# Substitutions in a nanobody designed against a metal-dependent transcriptional regulator

The target was a metal-dependent transcriptional regulator from Oscillospiraceae, possibly a single domain of that protein. Its site was a largely helical surface, addressed by a 122-residue nanobody.

Target sequence: MLSSSSTRYLLAIYELSNGGAAVRSVDIANLLQVSRASVVKCLKKLVEEGLIQKEYYGNVQFMPLGVREANRIYTEYTLLFTYFSQCLRLSTASARNDAIAALCYFSEEGKEVLMQRALKNAGCASPNRI

Starting binder sequence: QVQLVESGGGLVQAGGSLRLSCAASGRTSSIINMAWFRRAPGKEREFVAAILLFGGRTYYTDSVKGRFTISRDHAKNTVSLQMNSLRPEDTAVYYCAALPVVRPTGETLFSWGQGTRVTVSA

This is the structural model for those sequences.
Amino acid sequence: MLSSSSTRYLLAIYELSNGGAAVRSVDIANLLQVSRASVVKCLKKLVEEGLIQKEYYGNVQFMPLGVREANRIYTEYTLLFTYFSQCLRLSTASARNDAIAALCYFSEEGKEVLMQRALKNAGCASPNRI
Amino acid sequence: QVQLVESGGGLVQAGGSLRLSCAASGRTSSIINMAWFRRAPGKEREFVAAILLFGGRTYYTDSVKGRFTISRDHAKNTVSLQMNSLRPEDTAVYYCAALPVVRPTGETLFSWGQGTRVTVSA
Repeated sequence: MLSSSSTRYLLAIYELSNGGAAVRSVDIANLLQVSRASVVKCLKKLVEEGLIQKEYYGNVQFMPLGVREANRIYTEYTLLFTYFSQCLRLSTASARNDAIAALCYFSEEGKEVLMQRALKNAGCASPNRI
Repeated sequence: QVQLVESGGGLVQAGGSLRLSCAASGRTSSIINMAWFRRAPGKEREFVAAILLFGGRTYYTDSVKGRFTISRDHAKNTVSLQMNSLRPEDTAVYYCAALPVVRPTGETLFSWGQGTRVTVSA
């Protein structure tokens, strides 16, 4: 099981890399609102765990294991975000914060129940076709 | 954007079987799950089954457990719903749905197919 810190960083890297965009330490620091020193320390840990590598120009790239973990994390995040935003009608900022908290700290059973509820409510949230 | 096309609906006698298929095209790399919903005449659309595209976990509504099986060919972005032991209560338009990737901007748009009609006669 990944630490909460590793989970938050992998999610940030995944979101920043959408469409194949280069991911730099400064971008991660800005997104997570942490110091660049903290980012460097956490990225070193992720490299040691075989999840990412530093490449040309200091860009961050996922290793194969990192891709698998990031895909899992983002899938769970997206369903949890959908639950908080769609079912509980939280603001976007609150839904994101609560989805990340649930992703990092909830039991697997708790996350599973919420994700199932998000899937069930997808049909209720969509307007009927005319 | 993602387009979803359902197929395989039709008329079947109670106790029979049908296999529905849903093909996804377009920005399919942004999809995290695919699901089936159904709407009977005069009723709300209800969840039937879902499969998470990473990890392959499946979910079913209680009334179809043991009778319906959702499955997926990841390489082809196709999801199928095998429907066995069909009952008149299963009569509905069946919709394929995909939950796209949510960005920090908060976009939560679901993609829906046009639906395929399943009629189960007594």

Residues are numbered sequentially along each chain, without an antibody scheme. In the starting design, which was the first running best, the binder's three recognition loops (CDRs) met the target helix bearing Asn71, Tyr74, Thr78 and Leu79, while CDR2 and the framework covered target Leu119 and its neighbours. All structures and effects on binding were computed predictions rather than measurements.

## Round 1: L52Y/F54W/F110M

Prediction placed L52Y/F54W/F110M far below the running best. Binder Leu52, Phe54 and Phe110 had rested against target Leu79, Asn71 and Ala122, respectively. The larger CDR2 side chains may have crowded the helix, but the variant could not be positioned reliably.

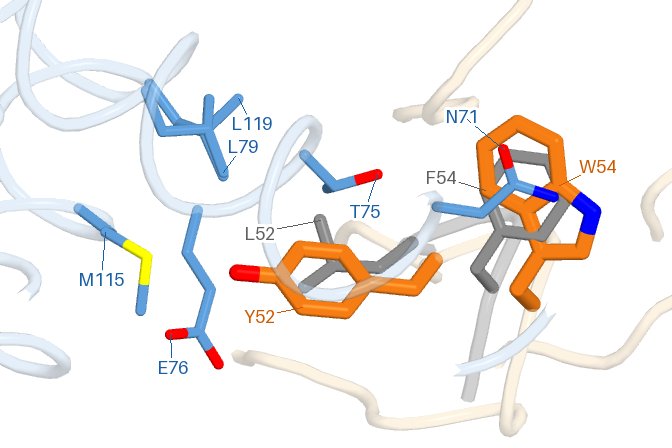
L52Y/F54W near target Asn71 and Leu79, with old side chains in gray, new ones in orange and target residues in blue. The close-ups each come from a single predicted structure, whose polar contacts are dashed; only those that persist from model to model count as bonds in the text.

## Round 2: I32N/F54Y/R57N

I32N/F54Y/R57N was predicted to disfavor binding. Binder Ile32 had contacted target Thr75, Thr78 and Leu79, and binder Arg57 had formed salt bridges with target Glu76 and Glu112. The new arrangement was uncertain, but neutral, polar asparagine would plausibly replace neither the hydrocarbon nor the charge.

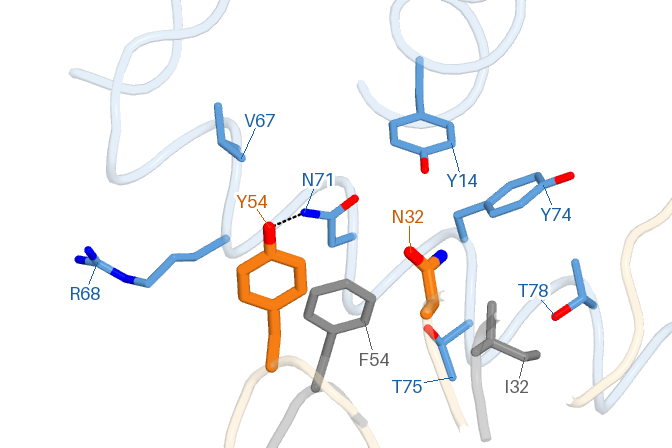
I32N/F54Y beside target Asn71, Thr75 and Thr78.

## Round 3: I32N/V102P

With I32N/V102P in place, the modelled binder underperformed the running best. Binder Val102 had lain against target Thr78 and Phe81, with a backbone hydrogen bond to target Tyr74. Proline restricts the backbone and may have distorted CDR3, although no dependable structure emerged and Ile32 changed too.

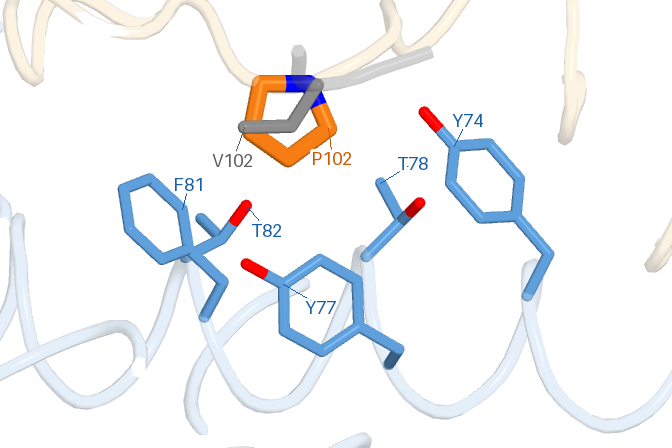
V102P beside target Tyr74, Thr78 and Phe81.

## Round 4: I32N/V102D

The I32N/V102D variant was a weaker predicted binder than the running best. Two hydrophobic binder residues adjoining target Thr78 became polar or charged. Its placement was unresolved, and neither substitution could be blamed individually.

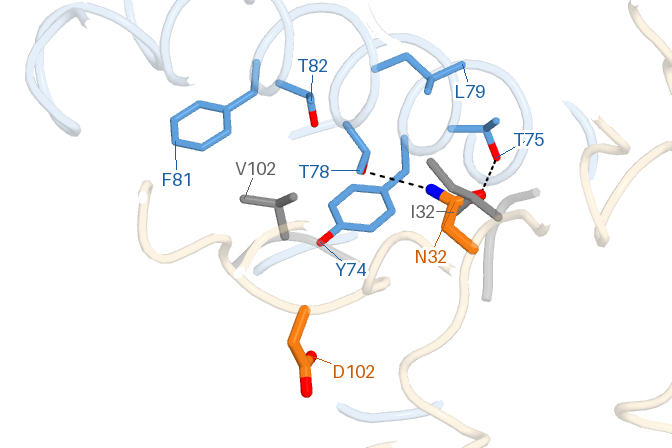
I32N/V102D near target Thr78, Leu79 and Phe81.

## Round 5: L52K/R103E

For L52K/R103E, computed binding was much lower. Lysine introduced charge where binder Leu52 had met target Leu79, and glutamate reversed the charge of binder Arg103, which had hydrogen-bonded to target Asn18. Either could have been costly, but the new contacts were undetermined.

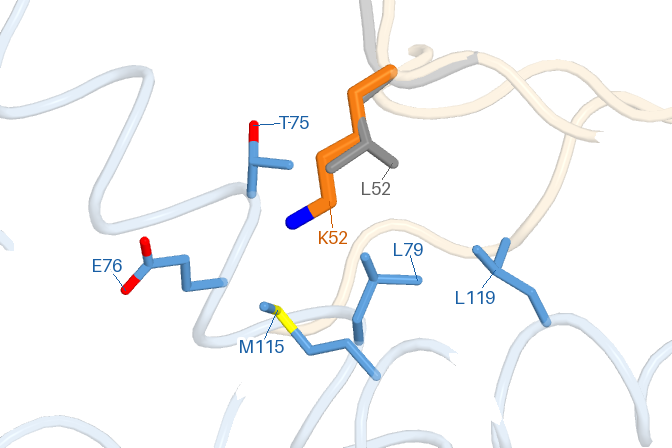
L52K laid onto the earlier design's pose, near target Leu79, Met115 and Leu119.

## Round 6: F54S/L99S/P104Y

Modelling ranked F54S/L99S/P104Y far below the running best. The serines removed nonpolar bulk that had met target Asn71 and Thr78, while binder Pro104 had only grazed target Glu15. Without a trustworthy complex, lost packing and altered loop shape remained possible explanations.

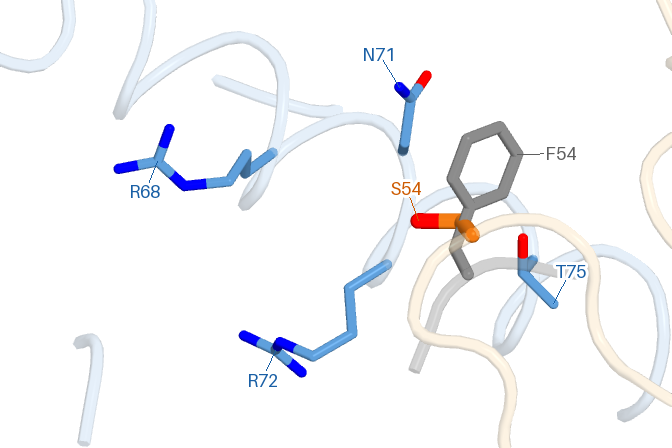
F54S beside target Asn71, Arg72 and Thr75.

## Round 7: N33H/F54V/F110R

N33H/F54V/F110R disfavored binding in the prediction. Binder Asn33 had lightly touched target Leu79 and Leu119, and both phenylalanines had contributed packing. Arginine may have suited the nonpolar surface at target Ala122 poorly, though the binder's orientation was unclear.

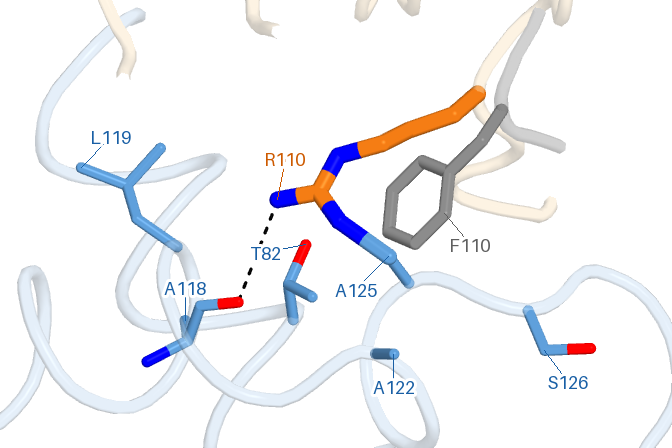
F110R beside target Leu119 and Ala122.

## Round 8: I32R/G106I

Carrying I32R/G106I, the binder was predicted to underperform the running best. Charge replaced the hydrophobic contact of binder Ile32, and bulk replaced flexible binder Gly106, on the fringe of target Phe81 and Thr92. No reliable geometry distinguished these effects.

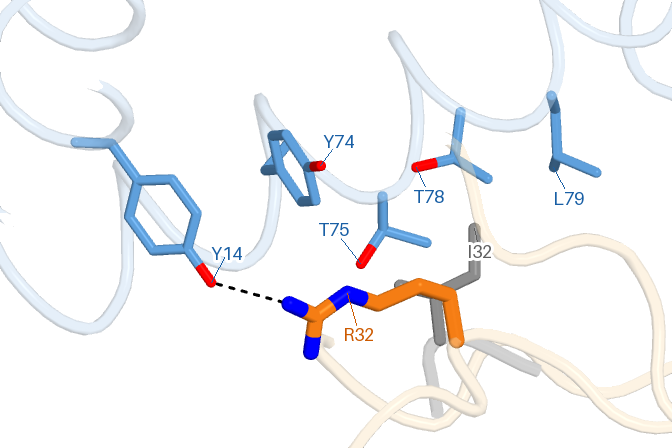
I32R beside target Thr75, Thr78 and Leu79.

## Round 9: V102S/F110S

Set against the running best, V102S/F110S was a weaker binder in the model. Its position was uncertain, but small, polar serines probably offered less to the nonpolar target residues Phe81 and Ala122 than valine and phenylalanine had.

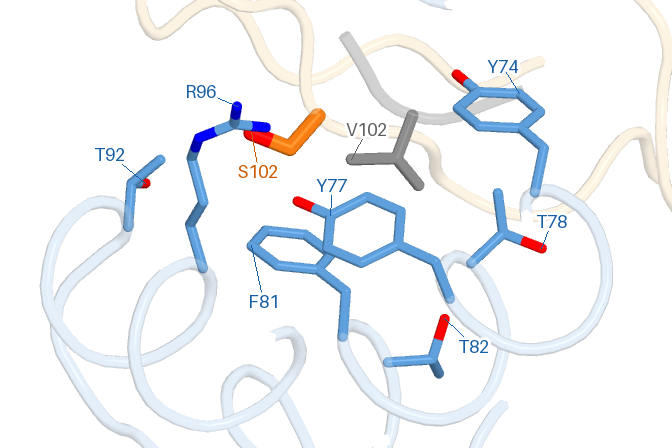
V102S beside target Tyr74, Thr78 and Phe81.

## Round 10: L99S/R103S/G106T

Expected binding was much lower for L99S/R103S/G106T. CDR3 gave up the side chains that had met target Thr78 and Asn18, a plausible cause, although the variant found no well-defined placement. The starting design remained the running best.

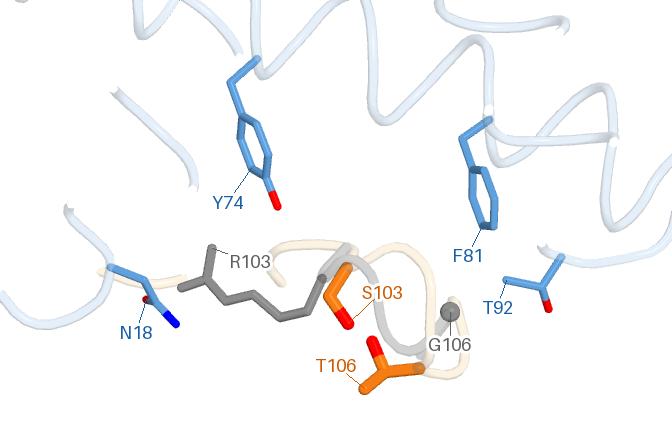
R103S/G106T near target Asn18, Phe81 and Thr92.

## Round 11: I32Y/V102D/F110W

Prediction placed I32Y/V102D/F110W far above the running best, and all three substitutions were carried forward. The binder shifted, and its Trp110 reached target Leu79 and Leu119 as well as Ala122. Binder Asn33 gained a hydrogen bond to the backbone of target Thr75, while binder Tyr59 lost one to target Glu112.

Binder Tyr32 and Asp102 made no persistent target contact. The larger ring at 110, bridging hydrophobic residues, was therefore an attractive explanation, but it was not tested alone.

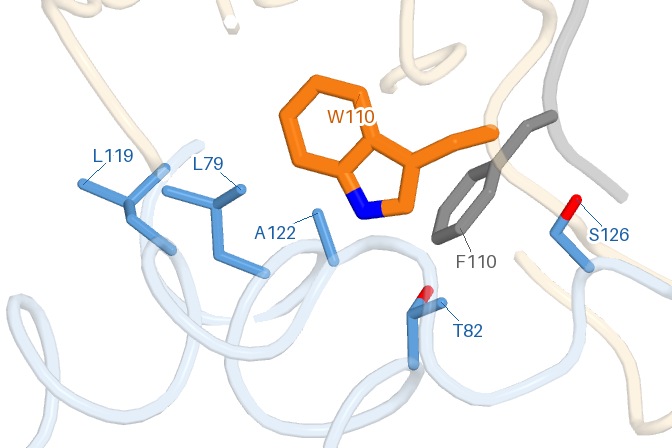
F110W beside target Leu79, Leu119 and Ala122.

## Round 12: Y59R/R103Y

Y59R/R103Y was predicted to disfavor binding strongly. Binder Tyr59 had covered target Glu112, Met115, Gln116 and Leu119, and binder Arg103 had engaged target Tyr14 and Asn18. No credible complex resulted, perhaps because the first patch preferred a ring or the second an arginine.

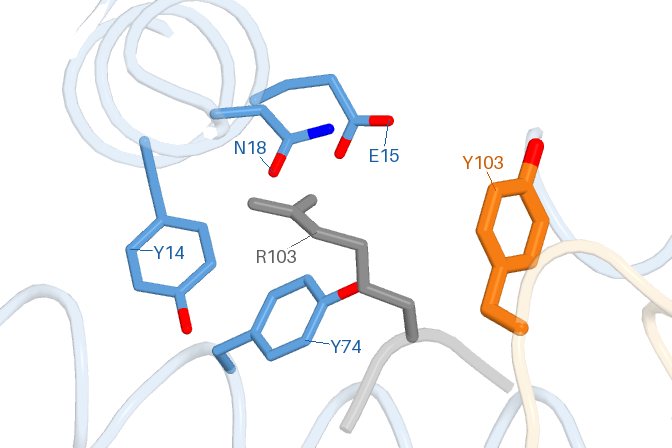
R103Y laid onto the earlier design's pose, near target Tyr14 and Asn18.

## Round 13: P104L/E107Q/W110L

With P104L/E107Q/W110L, the modelled binder fell far short of the running best. Binder Pro104 had by then nestled among target Tyr74, Tyr77, Thr78 and Phe81. In a shifted complex, its replacement met target Glu15 and Leu31 instead. Binder Leu110 kept target Ala122 but lost both target leucines, and binder position 107 stayed peripheral. Either loss of packing could have contributed.

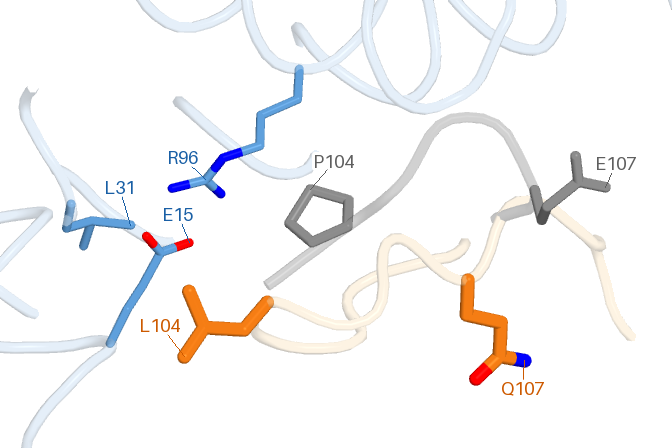
P104L/E107Q near target Glu15, Leu31 and Arg96, with the old binder laid onto the new pose.

## Round 14: V101T/T105R

The V101T/T105R variant was a weaker predicted binder than the running best. Binder Thr101 still touched target Thr75 but lacked valine's backbone hydrogen bond to target Thr78, and binder Arg105 added only glancing contacts. Binder Pro104 also lost its packing against target Tyr74 and Tyr77, suggesting a less closely seated CDR3.

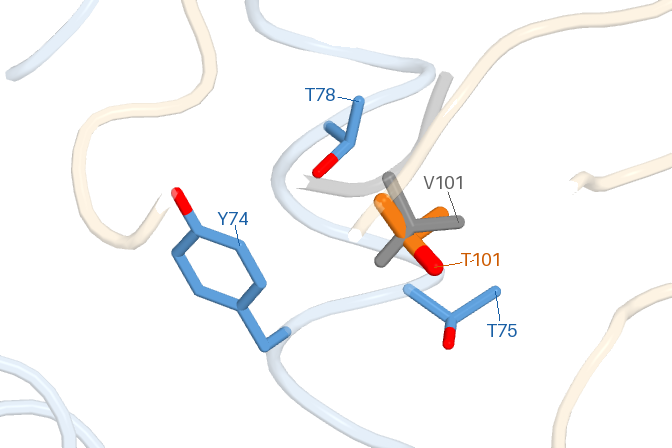
V101T beside target Tyr74, Thr75 and Thr78.

## Round 15: V101L/P104L/E107D

For V101L/P104L/E107D, computed binding was much lower. Binder Leu101 met target Tyr74 and Thr78 without the backbone hydrogen bond, and binder Leu104 merely brushed target Glu15. A new hydrogen bond from binder Asp107 to target Thr92 apparently did not offset the packing lost with the proline.

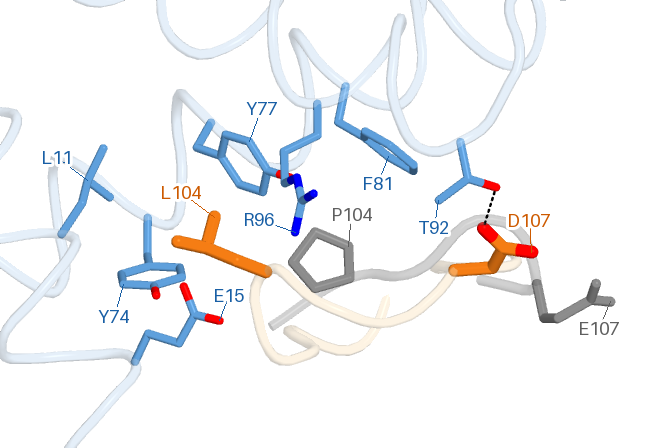
P104L/E107D near target Glu15, Tyr74 and Thr92, with the old binder laid onto the new pose.

## Round 16: N33S/L99T/P100I

Modelling ranked N33S/L99T/P100I above the running best, which it replaced. The substituted residues' contacts did not explain this: binder Ser33 lost the hydrogen bond to target Thr75, binder Thr99 only skimmed target Thr78 and Leu79, and binder Ile100 made no lasting contact. The benefit may have been indirect, since binder Tyr32 now hydrogen-bonded to target Tyr14 and lay against target Tyr74 and Thr75.

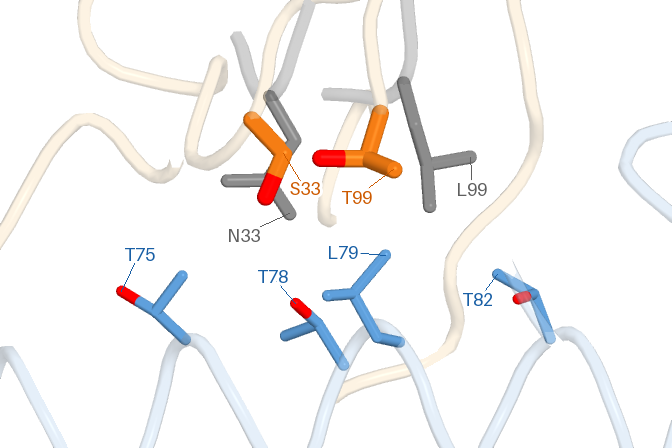
N33S/L99T beside target Thr75, Thr78, Leu79 and Thr82.

## Round 17: Y59F/T99L

Y59F/T99L was predicted to favor binding and was retained. Lacking a hydroxyl, binder Phe59 gave up a hydrogen bond to target Glu112 and rested on target Met115 and Leu119. Restored binder Leu99 again covered target Thr78, Leu79 and Thr82. Better hydrophobic matching may have helped, as may the polar contacts gained by binder Arg57, Tyr60 and Arg103 with target Glu76, Gln116 and Tyr14, respectively.

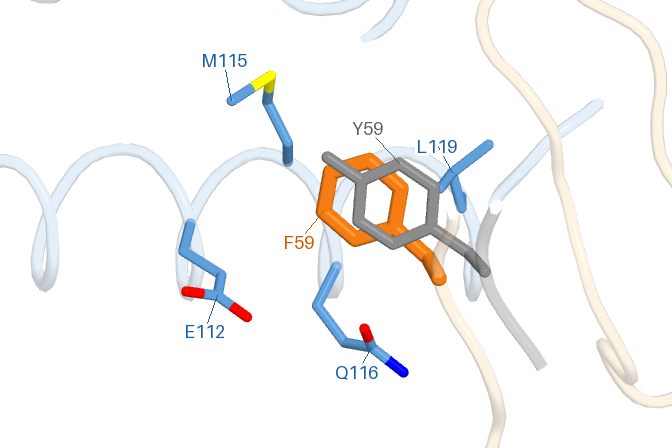
Y59F beside target Glu112, Met115, Gln116 and Leu119.

## The combined design: I32Y/N33S/Y59F/P100I/V102D/F110W

The round 17 variant was the best overall, with a confidently modelled interface and a predicted standing far above the start.

Final binder sequence: QVQLVESGGGLVQAGGSLRLSCAASGRTSSIYSMAWFRRAPGKEREFVAAILLFGGRTFYTDSVKGRFTISRDHAKNTVSLQMNSLRPEDTAVYYCAALIVDRPTGETLWSWGQGTRVTVSA

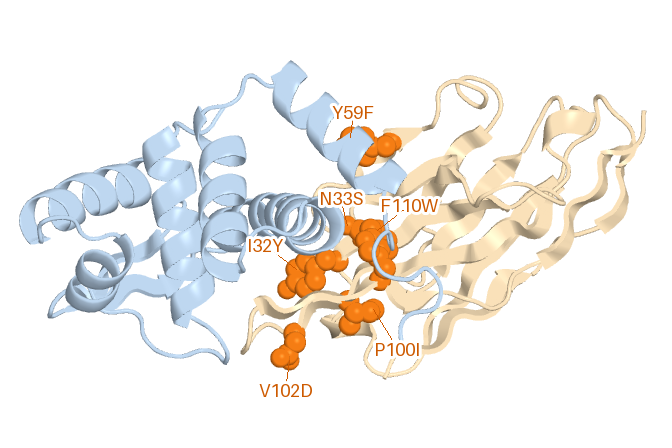
The final complex, with the target in pale blue, the binder in pale orange and side chains that differ from the start as orange spheres.

The predictions favored hydrophobic coverage of target Leu79, Met115, Leu119 and Ala122. On the binder, this meant a large aromatic at 110, a ring at 59 and leucine at 99, supported by Phe37, Phe47 and Ala50. Binder Leu52 and Phe54 added nonpolar packing against target Thr75 and Asn71. Around this core, the favored design paired binder Arg57 with target Glu76 and Glu112, and binder Tyr32 and Arg103 with target Tyr14 and Tyr74. Binder Thr108 supplied hydrogen bonds to target Thr82 and Gln86.

The predictions disfavored binders carrying asparagine or arginine at 32, serine at 99, a non-aromatic residue at 110, or replacements of Leu52, Phe54, Arg57, Val101, Arg103 or Pro104. Because every round combined substitutions, these preferences were inferred from combinations and not established for single positions.